The target is a DUF3126 family protein from Euryarchaeota.

Target sequence: MAVNREQQQKVLTKVREILSTYHTRDAVKIELESRGFTIRAEHGDVVSLENTPAEIFVQLFVNDRGDIVDTHVVTFEEIELRPPAKE

Starting minibinder sequence: MKFNKVEKYIYRRGKGIALLYVLYLNRKFNISEKESKKIKKEGLKIVDKEMKEGKKEGKLKKYEKNIDKSYDFLYELFLKIKKELEEILAKQ

Structure prediction before any mutation:
């Protein structure tokens, strides 16, 4: 079943709001999990989360103190043959 | 080995590429958890290797003045990860 583009956009908008509001790994994980994201991988300074129905991945890049220093928000469609964008 | 601030940034993005591509392959091919762990390990090994070689050979130094150019390095890393992980899956 193809993803609902309107719903996907609503989730993307909420993700960006969360990432602009919260700045630590732990706070962002809690907020994203409450919006249907599941942690799929945690490897050192990179946390990867997925909202499968919305077909969205979120990556959090954290420093040694647990502060987010960068993020990456991408849809399943966007990652297929493209390298991760800077934003 | 010790990485400076710019190299740490590139390293984090490289790990992100490997992890993200593994998640993509999990969805595209519905691979088992065991296979997923295997390709994750292999992808991260590629990142480690390329970062260590890049630093040792002085290839990362040019990004210290223009970090946006590190996209070129990360793109090549992505292609290598894509090729090697897909080859592992093709052997099944």
């Amino acid at each position: 079943m193809a993803v609902n583009r309107e719903q996907q956009q609503k989730v993307l908008t909420k993700v960006r709001e969360i990432l602009s509001t919260y700045h630590t790994r732990d706070a962002v994980k809690i907020e994203l999990e409450s919006r249907g994201f599941t942690i799929r991988a945690e490897h050192g300074d990179v946390v990867s989360l997925e909202n499968t129905p919305a077909e969205i991945f979120v990556q959090l890049f954290v420093n040694d103190r647990g502060d987010i220093v960068d993020t990456h928000v991408v849809t399943f469609e966007e990652i297929e043959l493209r390298p991760p964008a800077k934003e | 080995m010790k990485f400076n601030k710019v190299e740490k940034y590139i390293y984090r993005r490289g790990k992100g590429i490997a992890l993200l591509y593994v998640l993509y392959l999990n969805r595209k091919f519905n691979i088992s958890e065991k296979e997923s762990k295997k390709i994750k390990k292999e992808g991260l090994k590629i990142v480690d290797k390329e970062m260590k070689e890049g630093k040792k050979e002085g290839k990362l130094k040019k990004y210290e003045k223009n970090i946006d150019k590190s996209y070129d390095f990360l793109y090549e890393l992505f292609l290598k990860i894509k090729k090697e992980l897909e080859e592992i899956l093709a052997k099944q």

All structures and binding outcomes described here are computed predictions rather than measurements.

Variant 1, Lys40Leu + Glu86Asp, is predicted to be neutral, so the starting design remains the parent sequence, on which further edits are made. Neither binder position, in helices 2 and 4 respectively, holds a steady target contact before or after, which may explain the tolerance.

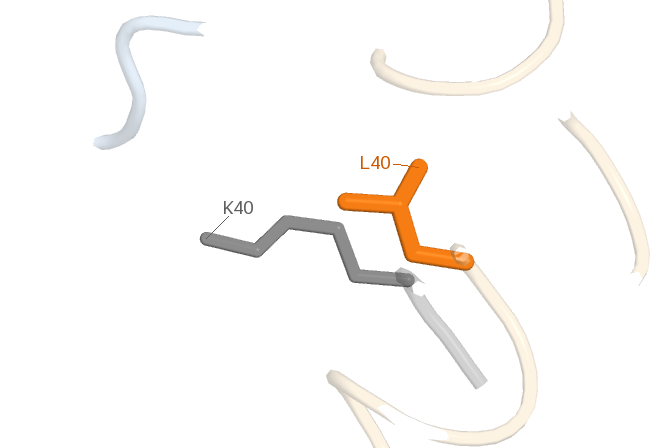
Lys40Leu, with the old side chain gray and the new one orange; target residues, blue in other close-ups, are too distant to appear. Throughout, dashed lines are the polar contacts of just the one model drawn; the text follows the consensus of the predictions, so the two can differ.

Variant 2, Leu19Ile, is predicted to be advantageous and becomes the parent sequence. Both side chains pack from helix 1 against target His43 and Val46, and binder Tyr9 gains a hydrogen bond to target Asp70. Isoleucine branches closer to the backbone and may fit this patch more closely.

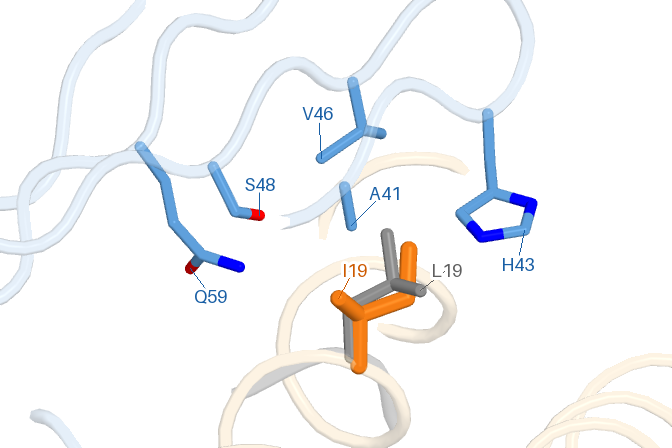
Leu19Ile beside target His43 and Val46.

For variant 3, Lys15Ile + Leu23Tyr + Tyr71Phe, the predicted effect is strongly negative. No reliable binding arrangement emerges. Isoleucine cannot keep the salt bridge from binder Lys15 to target Asp45, and tyrosine may crowd the site of Leu23 against target Arg40 and Phe57. Binder Tyr71 only grazes the target in the parent sequence.

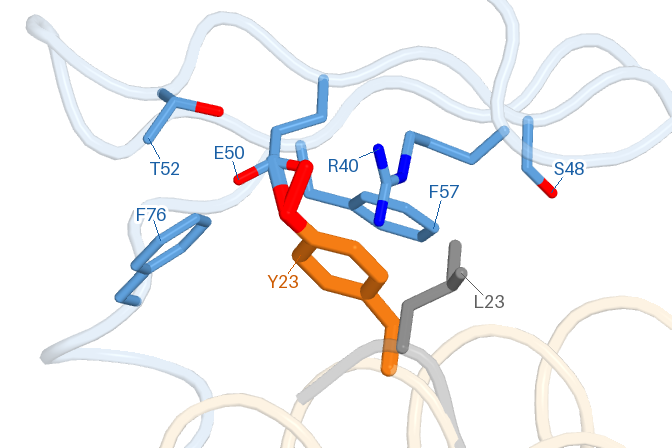
Leu23Tyr near target Arg40, Glu50 and Phe57.

Variant 4, Leu23Ile, is expected to hurt. This helix 1 position keeps its contact with target Phe57 but loses Arg40, and binder Tyr21 leaves target Ile79. The branching that suits position 19 may leave the side chain short of reach here.

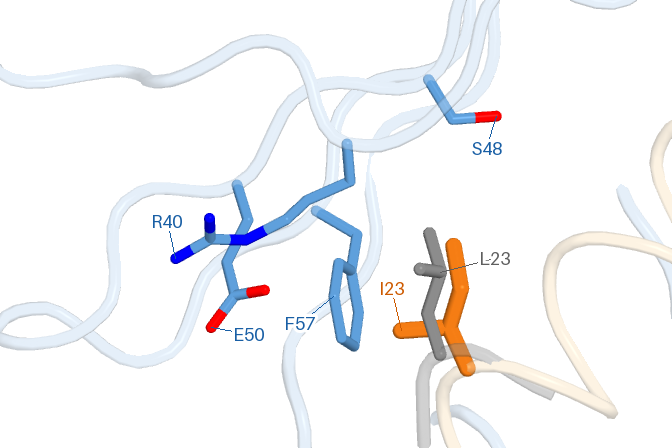
Leu23Ile beside target Arg40 and Phe57.

Variant 5, Ile19Ser + Leu20Met + Tyr75Phe, is predicted to be severely damaging. The binder can no longer be placed with confidence. In the parent sequence, Leu20 sits among target Phe57, Gln59, Val74, Ile79 and Pro84, while Tyr75 rests on target Pro83. Reshaping Leu20 while making its neighbor small and polar plausibly disrupts the hydrophobic center of the interface.

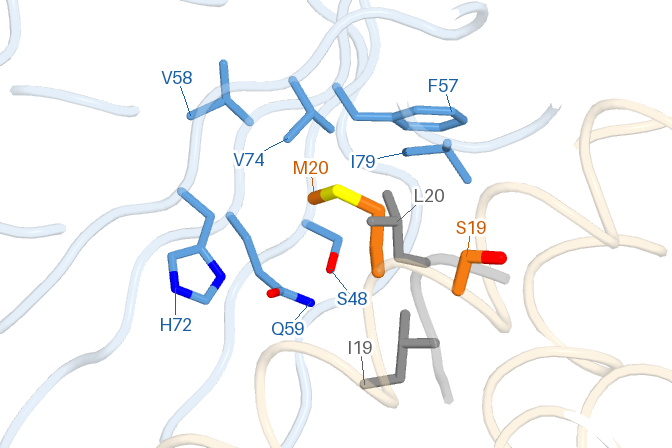
Leu20Met + Ile19Ser near target Phe57, Gln59 and Val74.

Variant 6, Tyr9Lys, is predicted to be tolerated, without a gain, and is not carried forward. The helix 1 tyrosine packs against and hydrogen-bonds to target Asp70, whereas lysine hardly reaches it. That contact therefore appears dispensable.

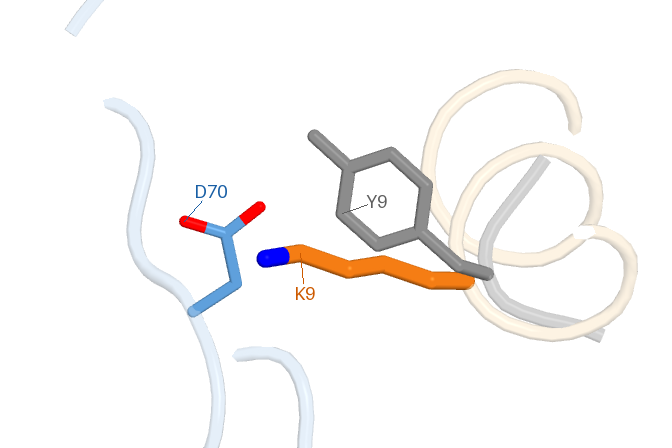
Tyr9Lys beside target Asp70.

In variant 7, Tyr9Asn + Ile19Leu + Phe78Met, the predicted effect is negative. Binder position 9 loses target Asp70, while position 19 keeps target His43 and Val46 and position 78 keeps Pro83. Undoing the favorable Leu19Ile is a likely contributor, although the other edits may share the cost.

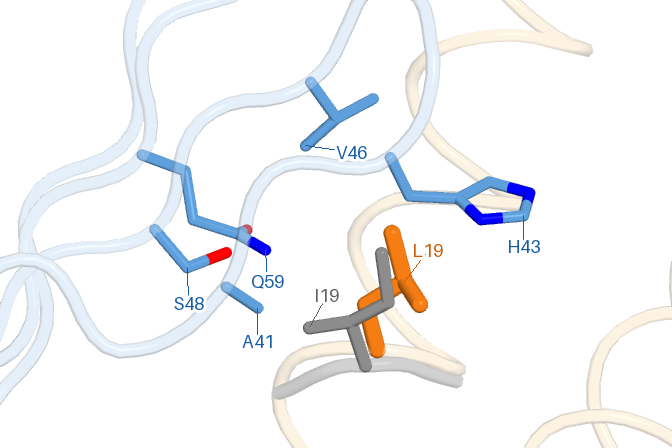
Ile19Leu beside target His43 and Val46.

Variant 8, Leu20Ala + Arg27Lys, is expected to hurt greatly. The modelled complex becomes uncertain. Alanine is probably too small to fill the site around target Phe57, Val74 and Ile79. Lysine keeps the charge of binder Arg27 but may not reproduce its salt bridge to target Glu50 or its packing against Phe76.

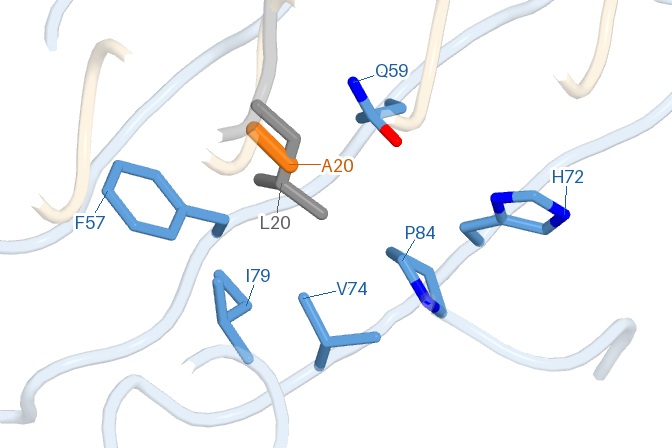
Leu20Ala among target Phe57, Val74 and Ile79.

Variant 9, Leu23Glu + Tyr71Ile, is predicted to be damaging. Binder Glu23 still lies against target Arg40 and Phe57 but forms no salt bridge, so its charge may be poorly compensated. Ile71 in helix 4 meets target Ala85, while binder Leu20 and Tyr21 lose target Gln59 and Ile79, respectively.

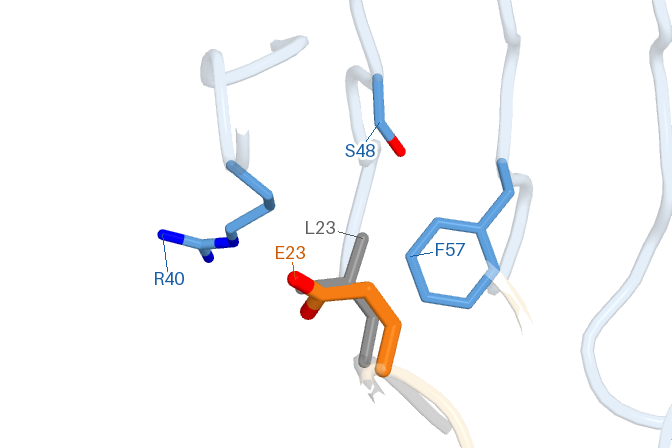
Leu23Glu near target Arg40, Ser48 and Phe57.

Variant 10, Arg13Gly + Ile19Ala + Tyr24Arg, has a strongly negative predicted effect. No dependable placement is found. Glycine removes a side chain that pairs with target Asp70 and touches Phe61, and it may loosen helix 1. Alanine offers less surface to target His43 and Val46, and arginine replaces a ring lying against target Ile79 and Glu80. These costs cannot be separated.

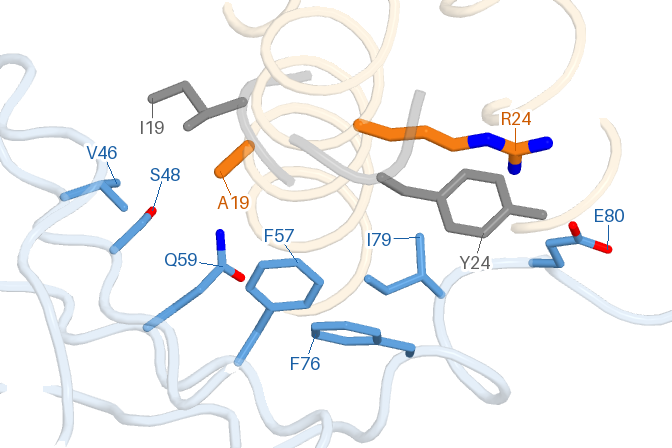
Tyr24Arg + Ile19Ala near target Val46, Ile79 and Glu80.

Variant 11, Gly16Thr + Leu23Gln + Tyr24Lys, is predicted to be highly advantageous and becomes the parent sequence. Binder Gly16 offers only a backbone hydrogen bond to target Gln59, whereas threonine, with its hydroxyl and methyl groups, hydrogen-bonds to and packs against both Gln59 and His72. Lys24 retains contact with target Ile79 and Glu80 and adds a salt bridge to the latter. Gln23 keeps target Phe57 but loses Arg40.

The binder also shifts: its Arg12 now pairs with target Asp70, and its Lys15 takes over from Arg13 against target Phe61. The new interactions at positions 16 and 24 plausibly drive the gain, but neither edit is tested alone.

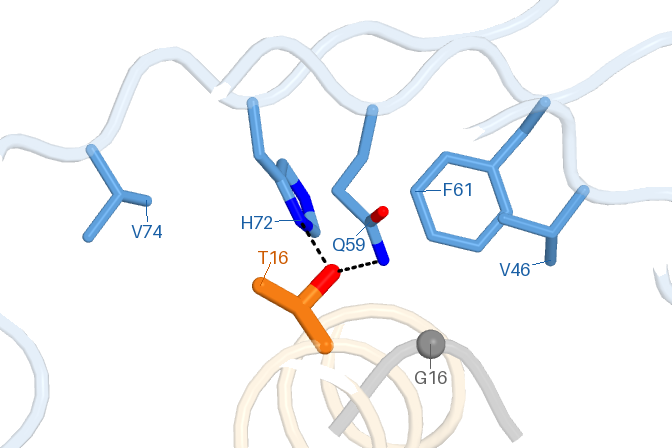
Gly16Thr beside target Gln59 and His72.

Variant 12, Lys15Gln + Thr16Gly + Arg27Lys, is expected to hurt severely. The binder's position becomes unreliable. The edits remove the charge that pairs with target Asp45 and the side chain that engages target Gln59 and His72, and they alter the residue against target Phe76. Earlier designs dock with Gly16, so its return may be only part of the explanation.

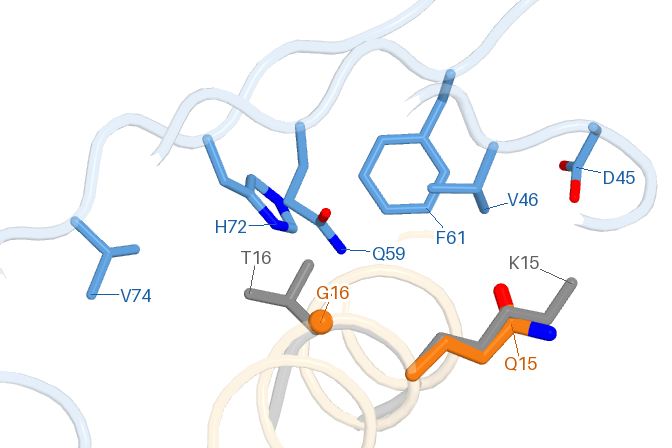
Lys15Gln + Thr16Gly, overlaid on the pose of the parent sequence, near target Asp45, Gln59 and His72.

For variant 13, Gln23Leu + Lys40Phe, the predicted effect is positive, and both edits enter the parent sequence. Leu23 reaches target Arg40 and Ala41 as well as Phe57. From helix 2, Phe40 lies against target Ala41 and His43, which lysine only brushes, and binder Arg13 gains a hydrogen bond to target His72. Together the two nonpolar side chains probably cover this edge of the target's sheet more fully.

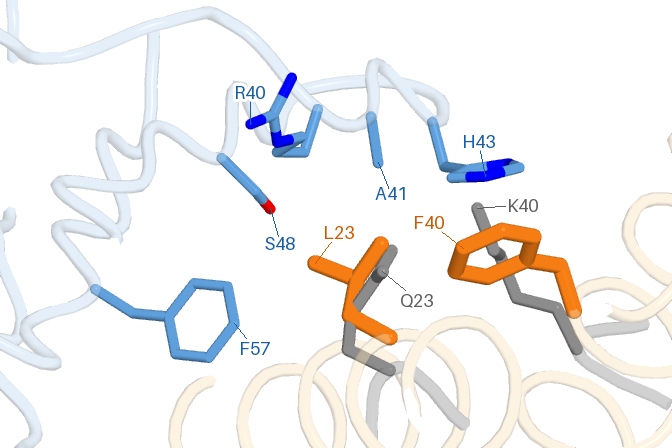
Gln23Leu + Lys40Phe near target Arg40, Ala41, His43 and Phe57.

Variant 14, Arg27Glu + Phe78Tyr, is predicted to be highly damaging. It yields no trustworthy complex. Binder Arg27 pairs with target Glu50, so reversing its charge probably turns attraction into repulsion. The hydroxyl added in helix 4 may also disturb the packing of position 78 against target Glu80 and Leu81.

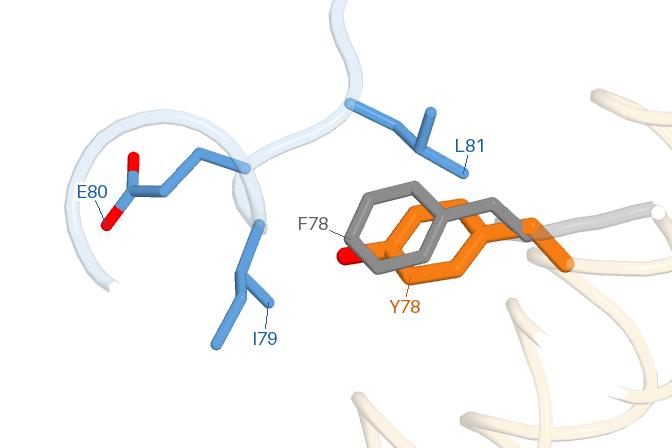
Phe78Tyr near target Ile79, Glu80 and Leu81.

With variant 15, Arg13Asp + Phe40Ser, the predicted effect is strongly negative. The binding mode is left unresolved. Aspartate replaces the arginine bonded to target His72 and may be repelled by nearby target Asp70, while serine lacks the ring that covers target Ala41 and His43. Either edit could be responsible.

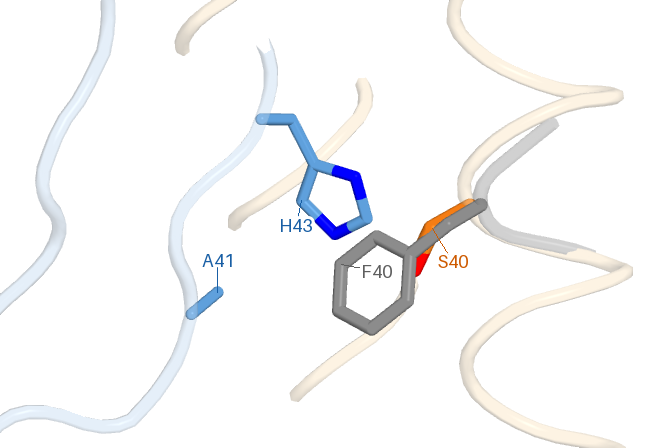
Phe40Ser, overlaid on the pose of the parent sequence, beside target Ala41 and His43.

Variant 16, Leu20Phe, is expected to hurt. The ring keeps target Phe57 and Ile79 and gains Phe76, but gives up Gln59 and Val74. Binder Thr16 and Leu23 also lose packing against target Gln59 and Ala41, respectively, suggesting that extra bulk here unsettles neighboring contacts.

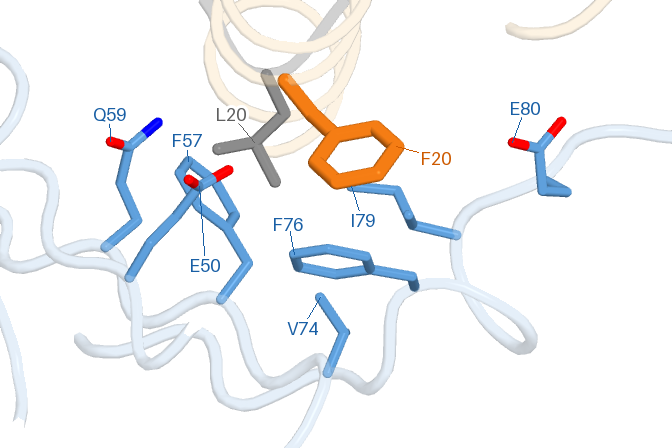
Leu20Phe among target Phe57, Val74, Phe76 and Ile79.

Variant 17, Arg12Asn + Phe40Leu + Tyr71Asp, is predicted to be severely damaging. Binder position 12 still touches target Phe61, but its salt bridge to Asp70 becomes a hydrogen bond. Leu40 scarcely reaches target Ala41 and His43. In the parent sequence, Tyr71 lies against target Leu81, Arg82 and Pro84 and hydrogen-bonds to the Arg82 backbone, whereas aspartate makes no lasting contact. These losses on separate helices probably add up.

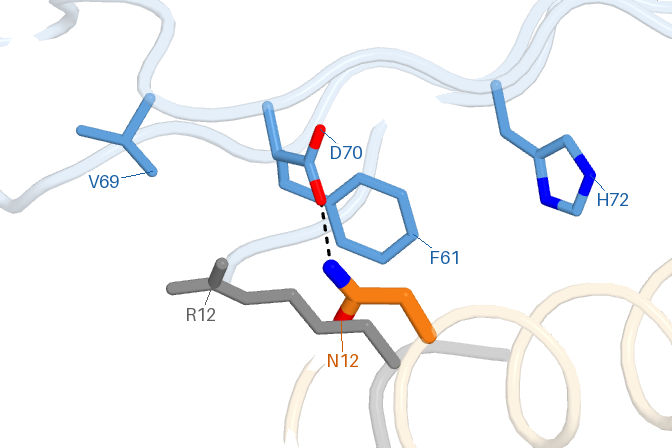
Arg12Asn beside target Phe61 and Asp70.

The best design overall is variant 13, which carries Gly16Thr + Leu19Ile + Tyr24Lys + Lys40Phe relative to the start. The combined predicted effect is strongly positive, and the interface is modelled with confidence.

Final sequence: MKFNKVEKYIYRRGKTIAILYVLKLNRKFNISEKESKKIFKEGLKIVDKEMKEGKKEGKLKKYEKNIDKSYDFLYELFLKIKKELEEILAKQ

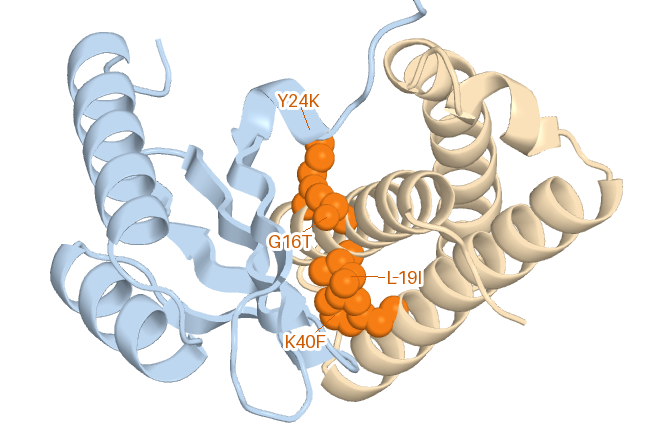
The final complex, with the target pale blue, the binder pale orange and the side chains that differ from the start as orange spheres.

The predictions favor a binder that lays helix 1 across the target's sheet with closely fitted aliphatic side chains: isoleucine at 19 on target Val46, leucine at 20 among target Phe57, Val74 and Ile79, and leucine at 23 against target Arg40, Ala41 and Phe57. Beside these, threonine at 16 suits target Gln59 and His72, and binder Arg13 also bonds to His72. Positive residues at binder positions 12, 15, 24 and 27 meet target Asp70, Asp45, Glu80 and Glu50, respectively. Aromatic residues cover the flanks, with binder Phe40 on target Ala41 and His43, and binder Tyr71, Tyr75 and Phe78 along the target loop from Glu80 to Pro84. Support for these polar, charged and aromatic choices comes from contacts and combined edits.

Binder positions 9 and 86 appear permissive. Single edits argue against phenylalanine at 20 and isoleucine at 23. With less certainty about each cause, the predictions also disfavor shrinking positions 16, 19, 20 or 40, removing the positive charge at 12 or 15, and placing acidic residues at 13, 23, 27 or 71.